The target is a Chloroflexota protein containing the ligand-binding domain of the AsnC/Lrp transcription regulators.

Target sequence: MKAYVLVVANPGATKAVYAALSEVKGVTACHEVMGPYDIVAEIDVEDLADVPPILSDHIRTIPGVESTTSLVTFPE

Starting binder, a nanobody: EVQLVESGGGVVQPGGSLRLSCVASRIISSIDVMAWYRQTPGNQRDWLATITSSDPTFYADSVKGRFTVSRDNAKNTVYLQMNSLRPEDTALYYCRDNKYQYWGQGTLVTVSS

Predicted starting complex, target first:
């Protein structure tokens, strides 16, 4: 199943955060984007319960991350 | 609770150099992603530089070409080499990693003639 994490980075830090996100287990894609967010990360997990630990322990902790917002897809 | 400890600050003249160090108060694991920040009174902390676990480095435009971040894994230490210092670089400097989510006391850098 997939979750999308919308990331706001500190000013100037977007490329550093992008590089660190690409090193996180479970992150299958990262995109720098235009708009109110700086990066969209795609997370692929076995279980929805796996998303909160990834966010709290591995994504929000990245230096340069200001905030995150998560979008979880409906099952098909 | 592990804290990161900054050191190496001091008073220098414009155009001078300093090297800051960031080390864990206890060694419990390797430092993977580390960043340097600085703060002036009344302002938020500004991101300056990041070194990732595979050693790519990234810099804010205000310090690119003047500051260099590096790592010594044997000592579990990250450094910030600051060259061509300017009065506007006067600030309290902090390090932060992706595992130990605490701000230390920082190390003061003063650039004045």
């Amino acid at each position: 199943m997939k979750a999308y994490v919308l990331v706001v980075a500190n000013p100037g830090a977007t490329k550093a955060v992008y590089a660190a996100l690409s090193e996180v287990k479970g992150v299958t894609a990262c995109h720098e984007v235009m708009g109110p967010y700086d990066i969209v990360a795609e997370i692929d997990v076995e279980d929805l319960a796996d998303v909160p630990p990834i966010l709290s322990d591995h994504i929000r902790t990245i230096p340069g991350v200001e905030s995150t917002t998560s979008l979880v897809t409906f099952p098909e | 609770e592990v804290q990161l400890v900054e050191s190496g600050g001091g008073v220098v003249q414009p155009g001078g150099s300093l090297r800051l160090s960031c080390v864990a108060s206890r060694i419990i694991s390797s430092i993977d992603v580390m960043a340097w920040y600085r703060q002036t009174p009344g302002n938020q902390r500004d991101w300056l530089a990041t070194i990732t676990s595979s050693d790519p480095t990234f810099y804010a435009d205000s310090v690119k070409g003047r500051f260099t971040v590096s790592r010594d894994n044997a000592k579990n230490t990250v450094y910030l080499q600051m060259n061509s210092l300017r009065p506007e670089d006067t600030a309290l400097y902090y390090c932060r990693d992706n595992k130990y989510q605490y701000w230390g006391q920082g190390t003061l850098v003063t650039v004045s003639s």

The site on the target combines helical residues (Ala13, Lys15, Ala16, Ala19, Ala20, Glu23 and His58) with two loop stretches, Asn10 to Gly12 and Thr61 to Gly64. Numbering is sequential along each chain and follows no antibody scheme.

All structures and binding effects here are computed, not measured. Each step mutates the running best, initially the starting nanobody, and is compared with it.

## Step 1: Ala35 and Arg96

What does p.Ala35Gln + p.Arg96Phe do in CDR1 and CDR3?

The variant is predicted to bind worse and is dropped. Beforehand, binder Ala35 rests against target Pro63, which binder Arg96 only grazes. The variant has no reliable pose, so crowding by the longer glutamine is only a possibility.

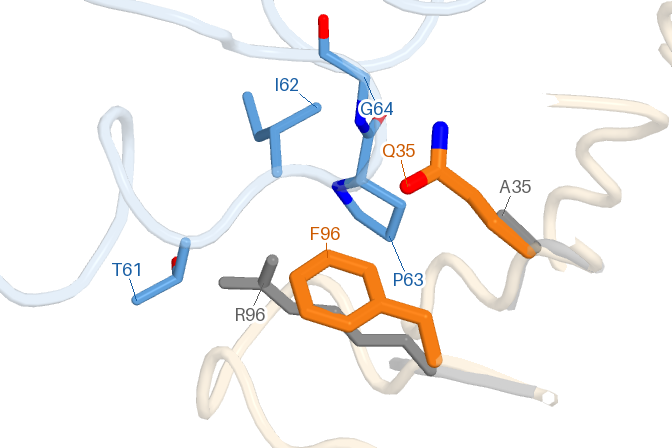
Close-up of p.Ala35Gln + p.Arg96Phe laid onto the earlier pose, with old side chains gray, new ones orange and target Thr61 to Gly64 blue. In every panel, a dashed line is a polar contact in that particular model; the text counts only contacts that most of the models share.

## Step 2: Thr50 and Asn98

How does p.Thr50Ile + p.Asn98Thr fare in CDR2 and CDR3?

It scores below the running best. Binder Thr50 originally touches target Ala16, and the backbone of binder Asn98 hydrogen-bonds to target Thr61. The new contacts are uncertain, and neither mutation can be blamed alone.

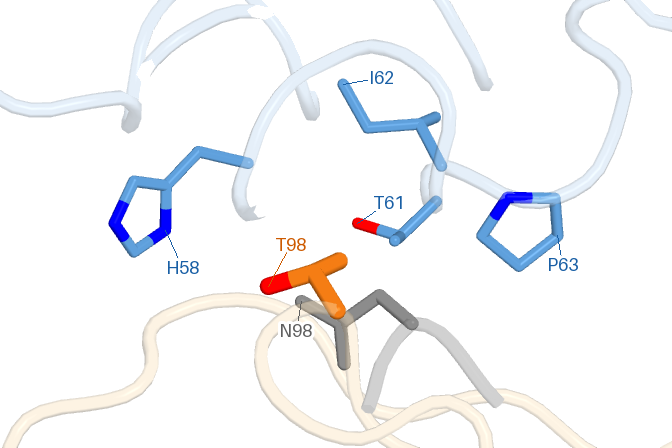
The p.Asn98Thr mutation beside target His58 and Thr61 to Pro63.

## Step 3: Ala35 and Arg96

What happens with two aromatics, p.Ala35Tyr + p.Arg96Trp?

Predicted affinity is lower, and the starting design stays. Bulky rings replace the alanine and arginine beside target Pro63, and no dependable pose emerges. Together with step 1, this suggests limited room there, without showing which position matters.

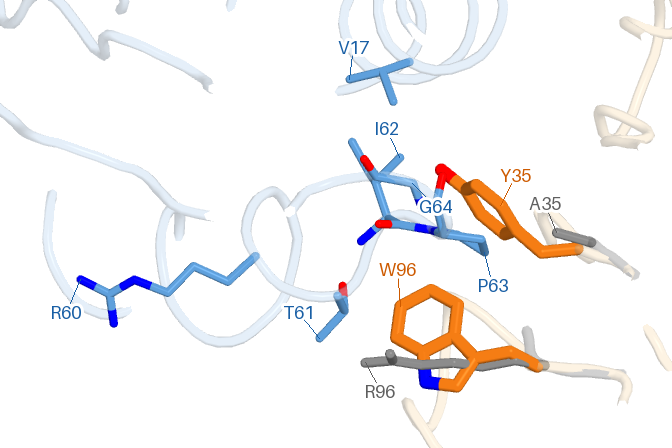
Overlay of p.Ala35Tyr + p.Arg96Trp on the earlier pose, with target Val17 and Arg60 to Gly64.

## Step 4: Ser53

Does p.Ser53Leu in CDR2 make a difference?

It scores about level with the running best and is not kept. The serine's hydrogen bond to target Glu23 gives way to one from the leucine backbone, while binder Tyr37 loses its bond to target Asn10. The serine hydroxyl appears dispensable.

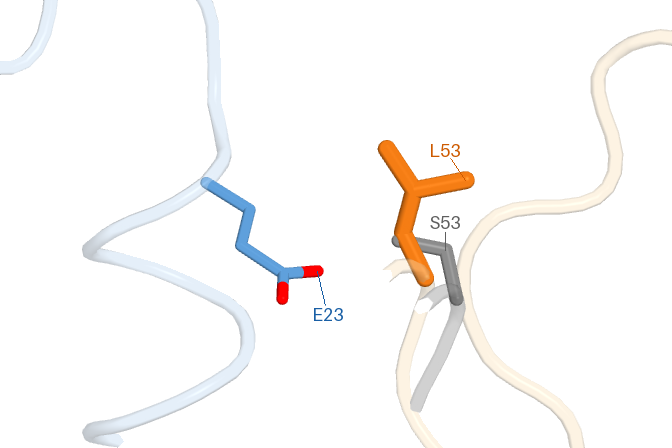
The p.Ser53Leu mutation beside target Glu23.

## Step 5: Asn98

What follows from p.Asn98Ile in CDR3?

The nanobody is predicted to bind worse, so asparagine stays. Its hydrogen bond to target Thr61 uses the backbone, which isoleucine could also offer. A branched, nonpolar side chain may disturb the loop, but the pose is too uncertain to tell.

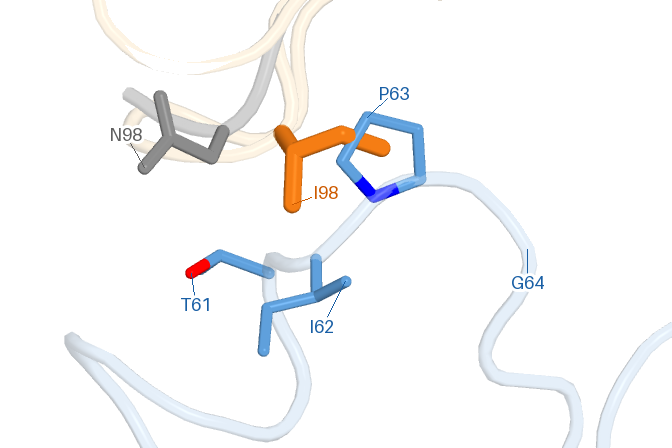
Overlay of p.Asn98Ile on the earlier pose, with target Thr61 to Gly64.

## Step 6: Thr52

How does CDR2 respond to p.Thr52Ile?

Predicted affinity is higher, and this becomes the running best. Threonine only brushes target Ala19 and Glu23, whereas isoleucine settles against target Ala19 and Ala20. A hydrocarbon side chain probably suits their methyl groups, enough to offset two losses: binder Val33 leaves target Ala20, and binder Ser53 loses its hydrogen bond to target Glu23.

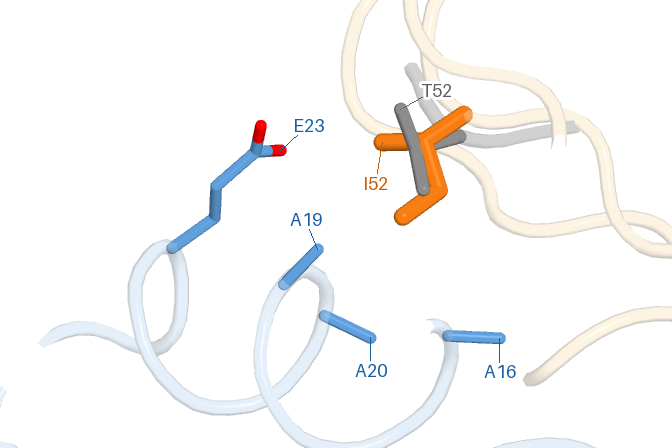
The p.Thr52Ile mutation with target Ala16, Ala19, Ala20 and Glu23.

## Step 7: Phe58 and Asp97

What is the effect of p.Phe58Asn + p.Asp97Leu in CDR2 and CDR3?

The pair scores far below the running best. Binder Phe58 covers target Lys15, Ala16 and Ala19, while binder Asp97 skims target Thr61 and Pro63. The variant cannot be placed reliably. Losing the ring plausibly costs packing, though the leucine may also contribute.

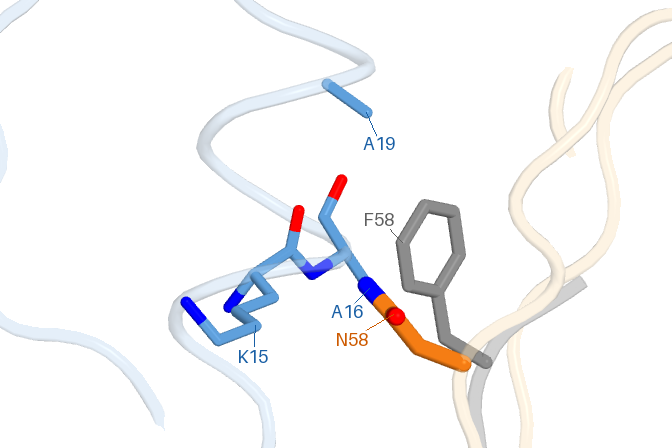
Overlay of p.Phe58Asn on the earlier pose, with target Lys15, Ala16 and Ala19.

## Step 8: Thr50

What does p.Thr50Leu do in CDR2?

The variant is predicted to bind far worse and is discarded. Threonine fits against target Ala16, whereas leucine yields no trustworthy pose. This position may lack room for a larger hydrophobic residue, which would also fit step 2.

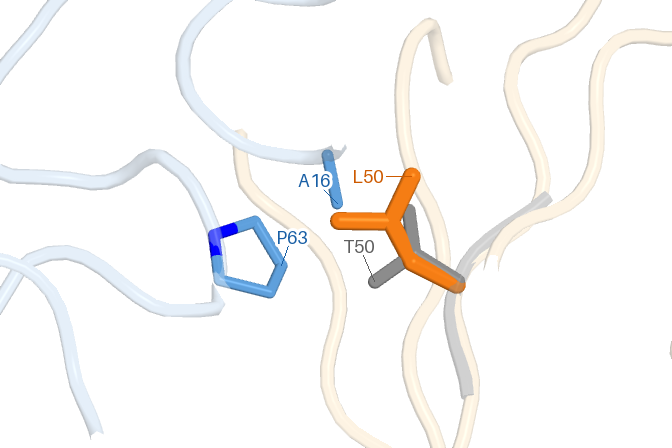
Overlay of p.Thr50Leu on the earlier pose, with target Ala16 and Pro63.

## Step 9: Ile52 and Phe58

How does the CDR2 pair p.Ile52Arg + p.Phe58Gln compare?

Predicted affinity is much lower. The original side chains together cover target Lys15, Ala16, Ala19 and Ala20. Their replacements' contacts are unresolved, but charged and polar groups probably match this alanine-rich face poorly.

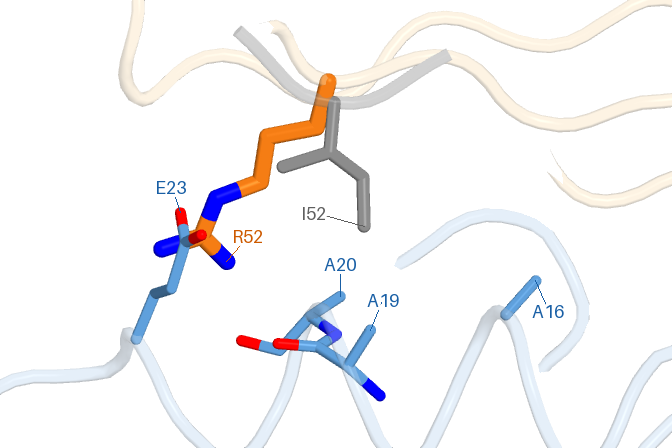
Overlay of p.Ile52Arg on the earlier pose, with target Ala16, Ala19, Ala20 and Glu23.

## Step 10: Asp97

What comes of p.Asp97Glu in CDR3?

It scores far below the running best, despite keeping the charge. Binder Asp97 scarcely reaches target Thr61 and Pro63, and the glutamate variant has no settled pose. The contacts do not explain the loss; perhaps aspartate supports the loop's shape.

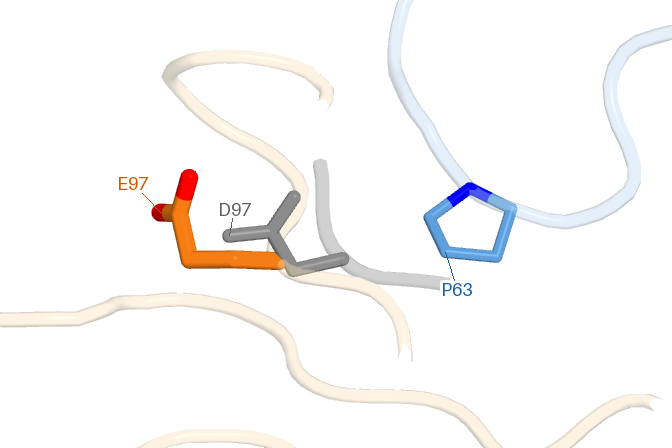
The p.Asp97Glu mutation near target Pro63.

## Step 11: Ser53 and Phe58

Where does p.Ser53Thr + p.Phe58Tyr in CDR2 lead?

The design is predicted to bind better, and both mutations carry forward. Binder Ser53 lightly touches target Glu23, while its replacement makes no lasting contact. Tyrosine covers target Lys15, Ala16 and Ala19 just as phenylalanine does. These contacts reveal neither the reason nor which mutation helps.

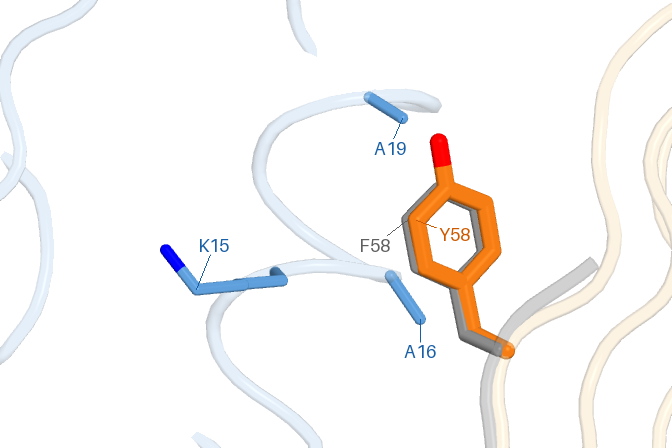
The p.Phe58Tyr mutation with target Lys15, Ala16 and Ala19.

## Step 12: Ser54

What does a positive charge in CDR2, p.Ser54Arg, bring?

Predicted affinity is far lower, so serine stays. Binder Ser54 hydrogen-bonds to target Glu23 in the starting design but has no stable contact in the running best. Although arginine could in principle pair with glutamate, no credible pose appears, leaving the drop unexplained.

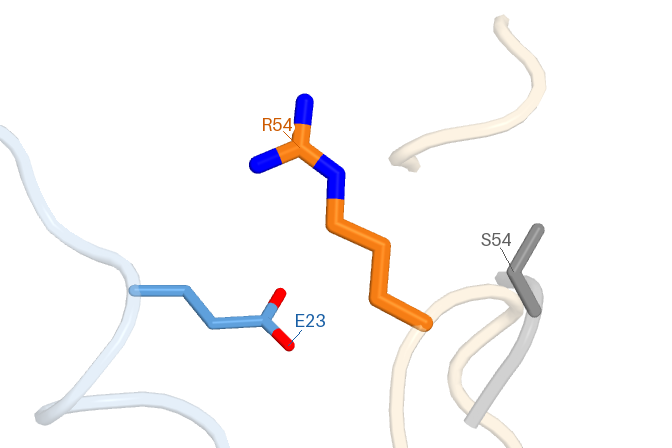
Overlay of p.Ser54Arg on the earlier pose, with target Glu23.

## Step 13: Asp32 and Met34

How does p.Asp32Thr + p.Met34Ser fare in CDR1?

It scores above the running best and replaces it. Neither position holds a target contact before or after, and binder Trp47 loses its packing against target Ala16. The contacts do not account for the gain, which may be indirect.

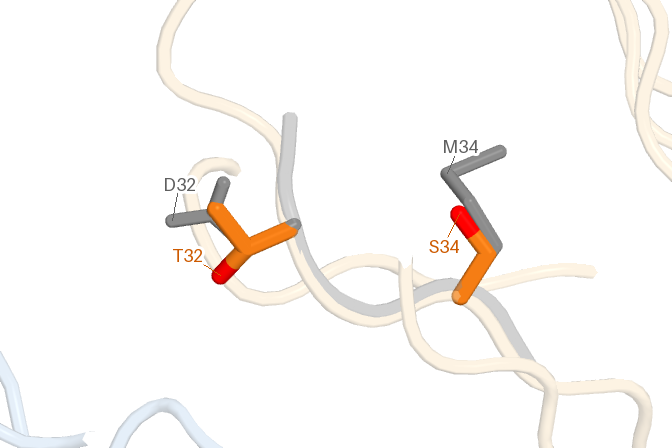
Close-up of p.Asp32Thr + p.Met34Ser, with no target residue near enough to draw.

## Step 14: Asp55 and Pro56

What happens with two glycines in CDR2, p.Asp55Gly + p.Pro56Gly?

The variant is predicted to bind better and becomes the running best. Neither position engages the target steadily in either design, but other contacts shift. Binder Trp47 regains target Ala16, binder Ile52 reaches target Glu23, and the backbone of binder Thr53 hydrogen-bonds to that glutamate. Glycine's flexibility may let the loop settle against the helix.

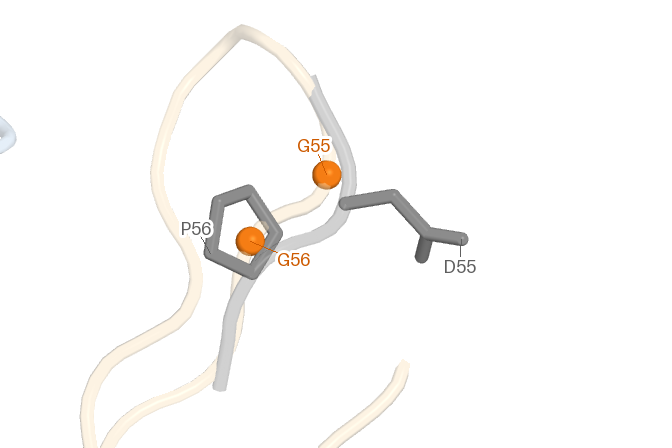
Close-up of p.Asp55Gly + p.Pro56Gly, with no target residue close enough to show.

## Step 15: Ile52 and Tyr58

What does p.Ile52Asp + p.Tyr58Leu do in CDR2?

It scores far below the running best. Binder Ile52 lies against target Ala19, Ala20 and Glu23, and binder Tyr58 against target Lys15, Ala16 and Ala19. With the new pose uncertain, one inference is that aspartate repels the glutamate while leucine covers less helix than a ring.

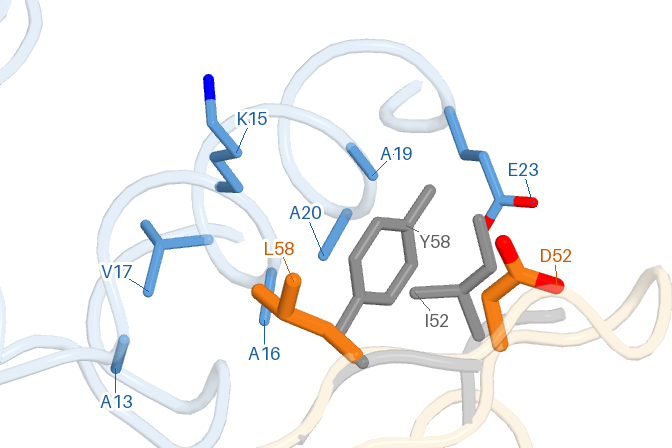
Overlay of p.Ile52Asp + p.Tyr58Leu on the earlier pose, with target residues including Lys15, Ala16, Ala19, Ala20 and Glu23.

## Step 16: Ile52 and Tyr58

What about p.Ile52Val + p.Tyr58Phe at the same positions?

Predicted affinity is about unchanged, and the running best stands. Each new side chain touches the same target residues as its predecessor. Keeping a branched hydrophobic residue and an aromatic ring appears sufficient here.

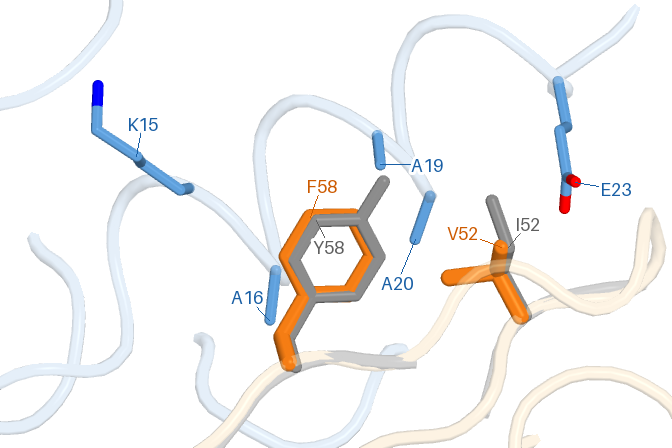
Close-up of p.Ile52Val + p.Tyr58Phe with target Lys15, Ala16, Ala19, Ala20 and Glu23.

## The resulting design

The overall best comes from step 14 and is predicted to bind far better than the start, with a confidently modelled interface. It carries p.Asp32Thr + p.Met34Ser + p.Thr52Ile + p.Ser53Thr + p.Asp55Gly + p.Pro56Gly + p.Phe58Tyr.

Final sequence: EVQLVESGGGVVQPGGSLRLSCVASRIISSITVSAWYRQTPGNQRDWLATIITSGGTYYADSVKGRFTVSRDNAKNTVYLQMNSLRPEDTALYYCRDNKYQYWGQGTLVTVSS

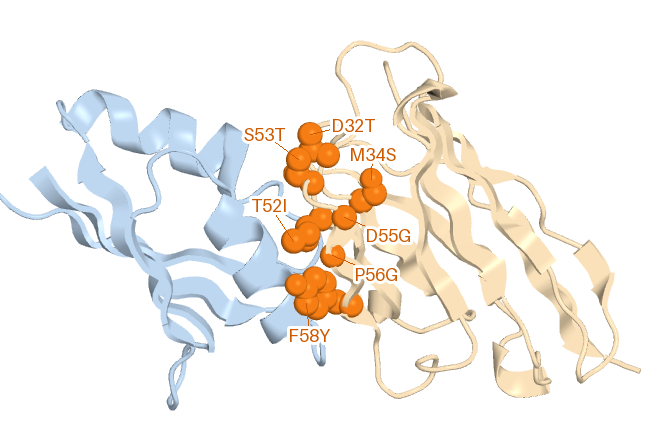
The whole final complex, with the target pale blue, the binder pale orange and side chains that differ from the start as orange spheres.

## What this target wants

The predictions favor nonpolar cover for the target's alanine-rich helix: a branched hydrophobic residue at binder position 52 and an aromatic ring at 58. Alongside them, binder Thr50 meets target Ala16, and framework Trp47 covers target Gly12, Ala13 and Ala16.

Polar contacts flank this patch. In the final model, binder Thr53 and Ser54 hydrogen-bond to target Glu23 through both backbone and side chain, possibly helped by the glycine pair that follows them. Framework Tyr37 bonds to target Asn10 and the backbone of target Gly64. Binder Val33, Ala35 and Arg96 surround target Pro63, with Val33 also touching target Ala20, and binder Asn98 rests on target Thr61.

In the binder, the predictions argue against enlarging Ala35 while making position 96 aromatic, and against putting a charge at 52 while removing the ring at 58. They also disfavor leucine at 50, arginine at 54, isoleucine at 98 and even glutamate at 97, so a residue with little target contact is not necessarily free to change.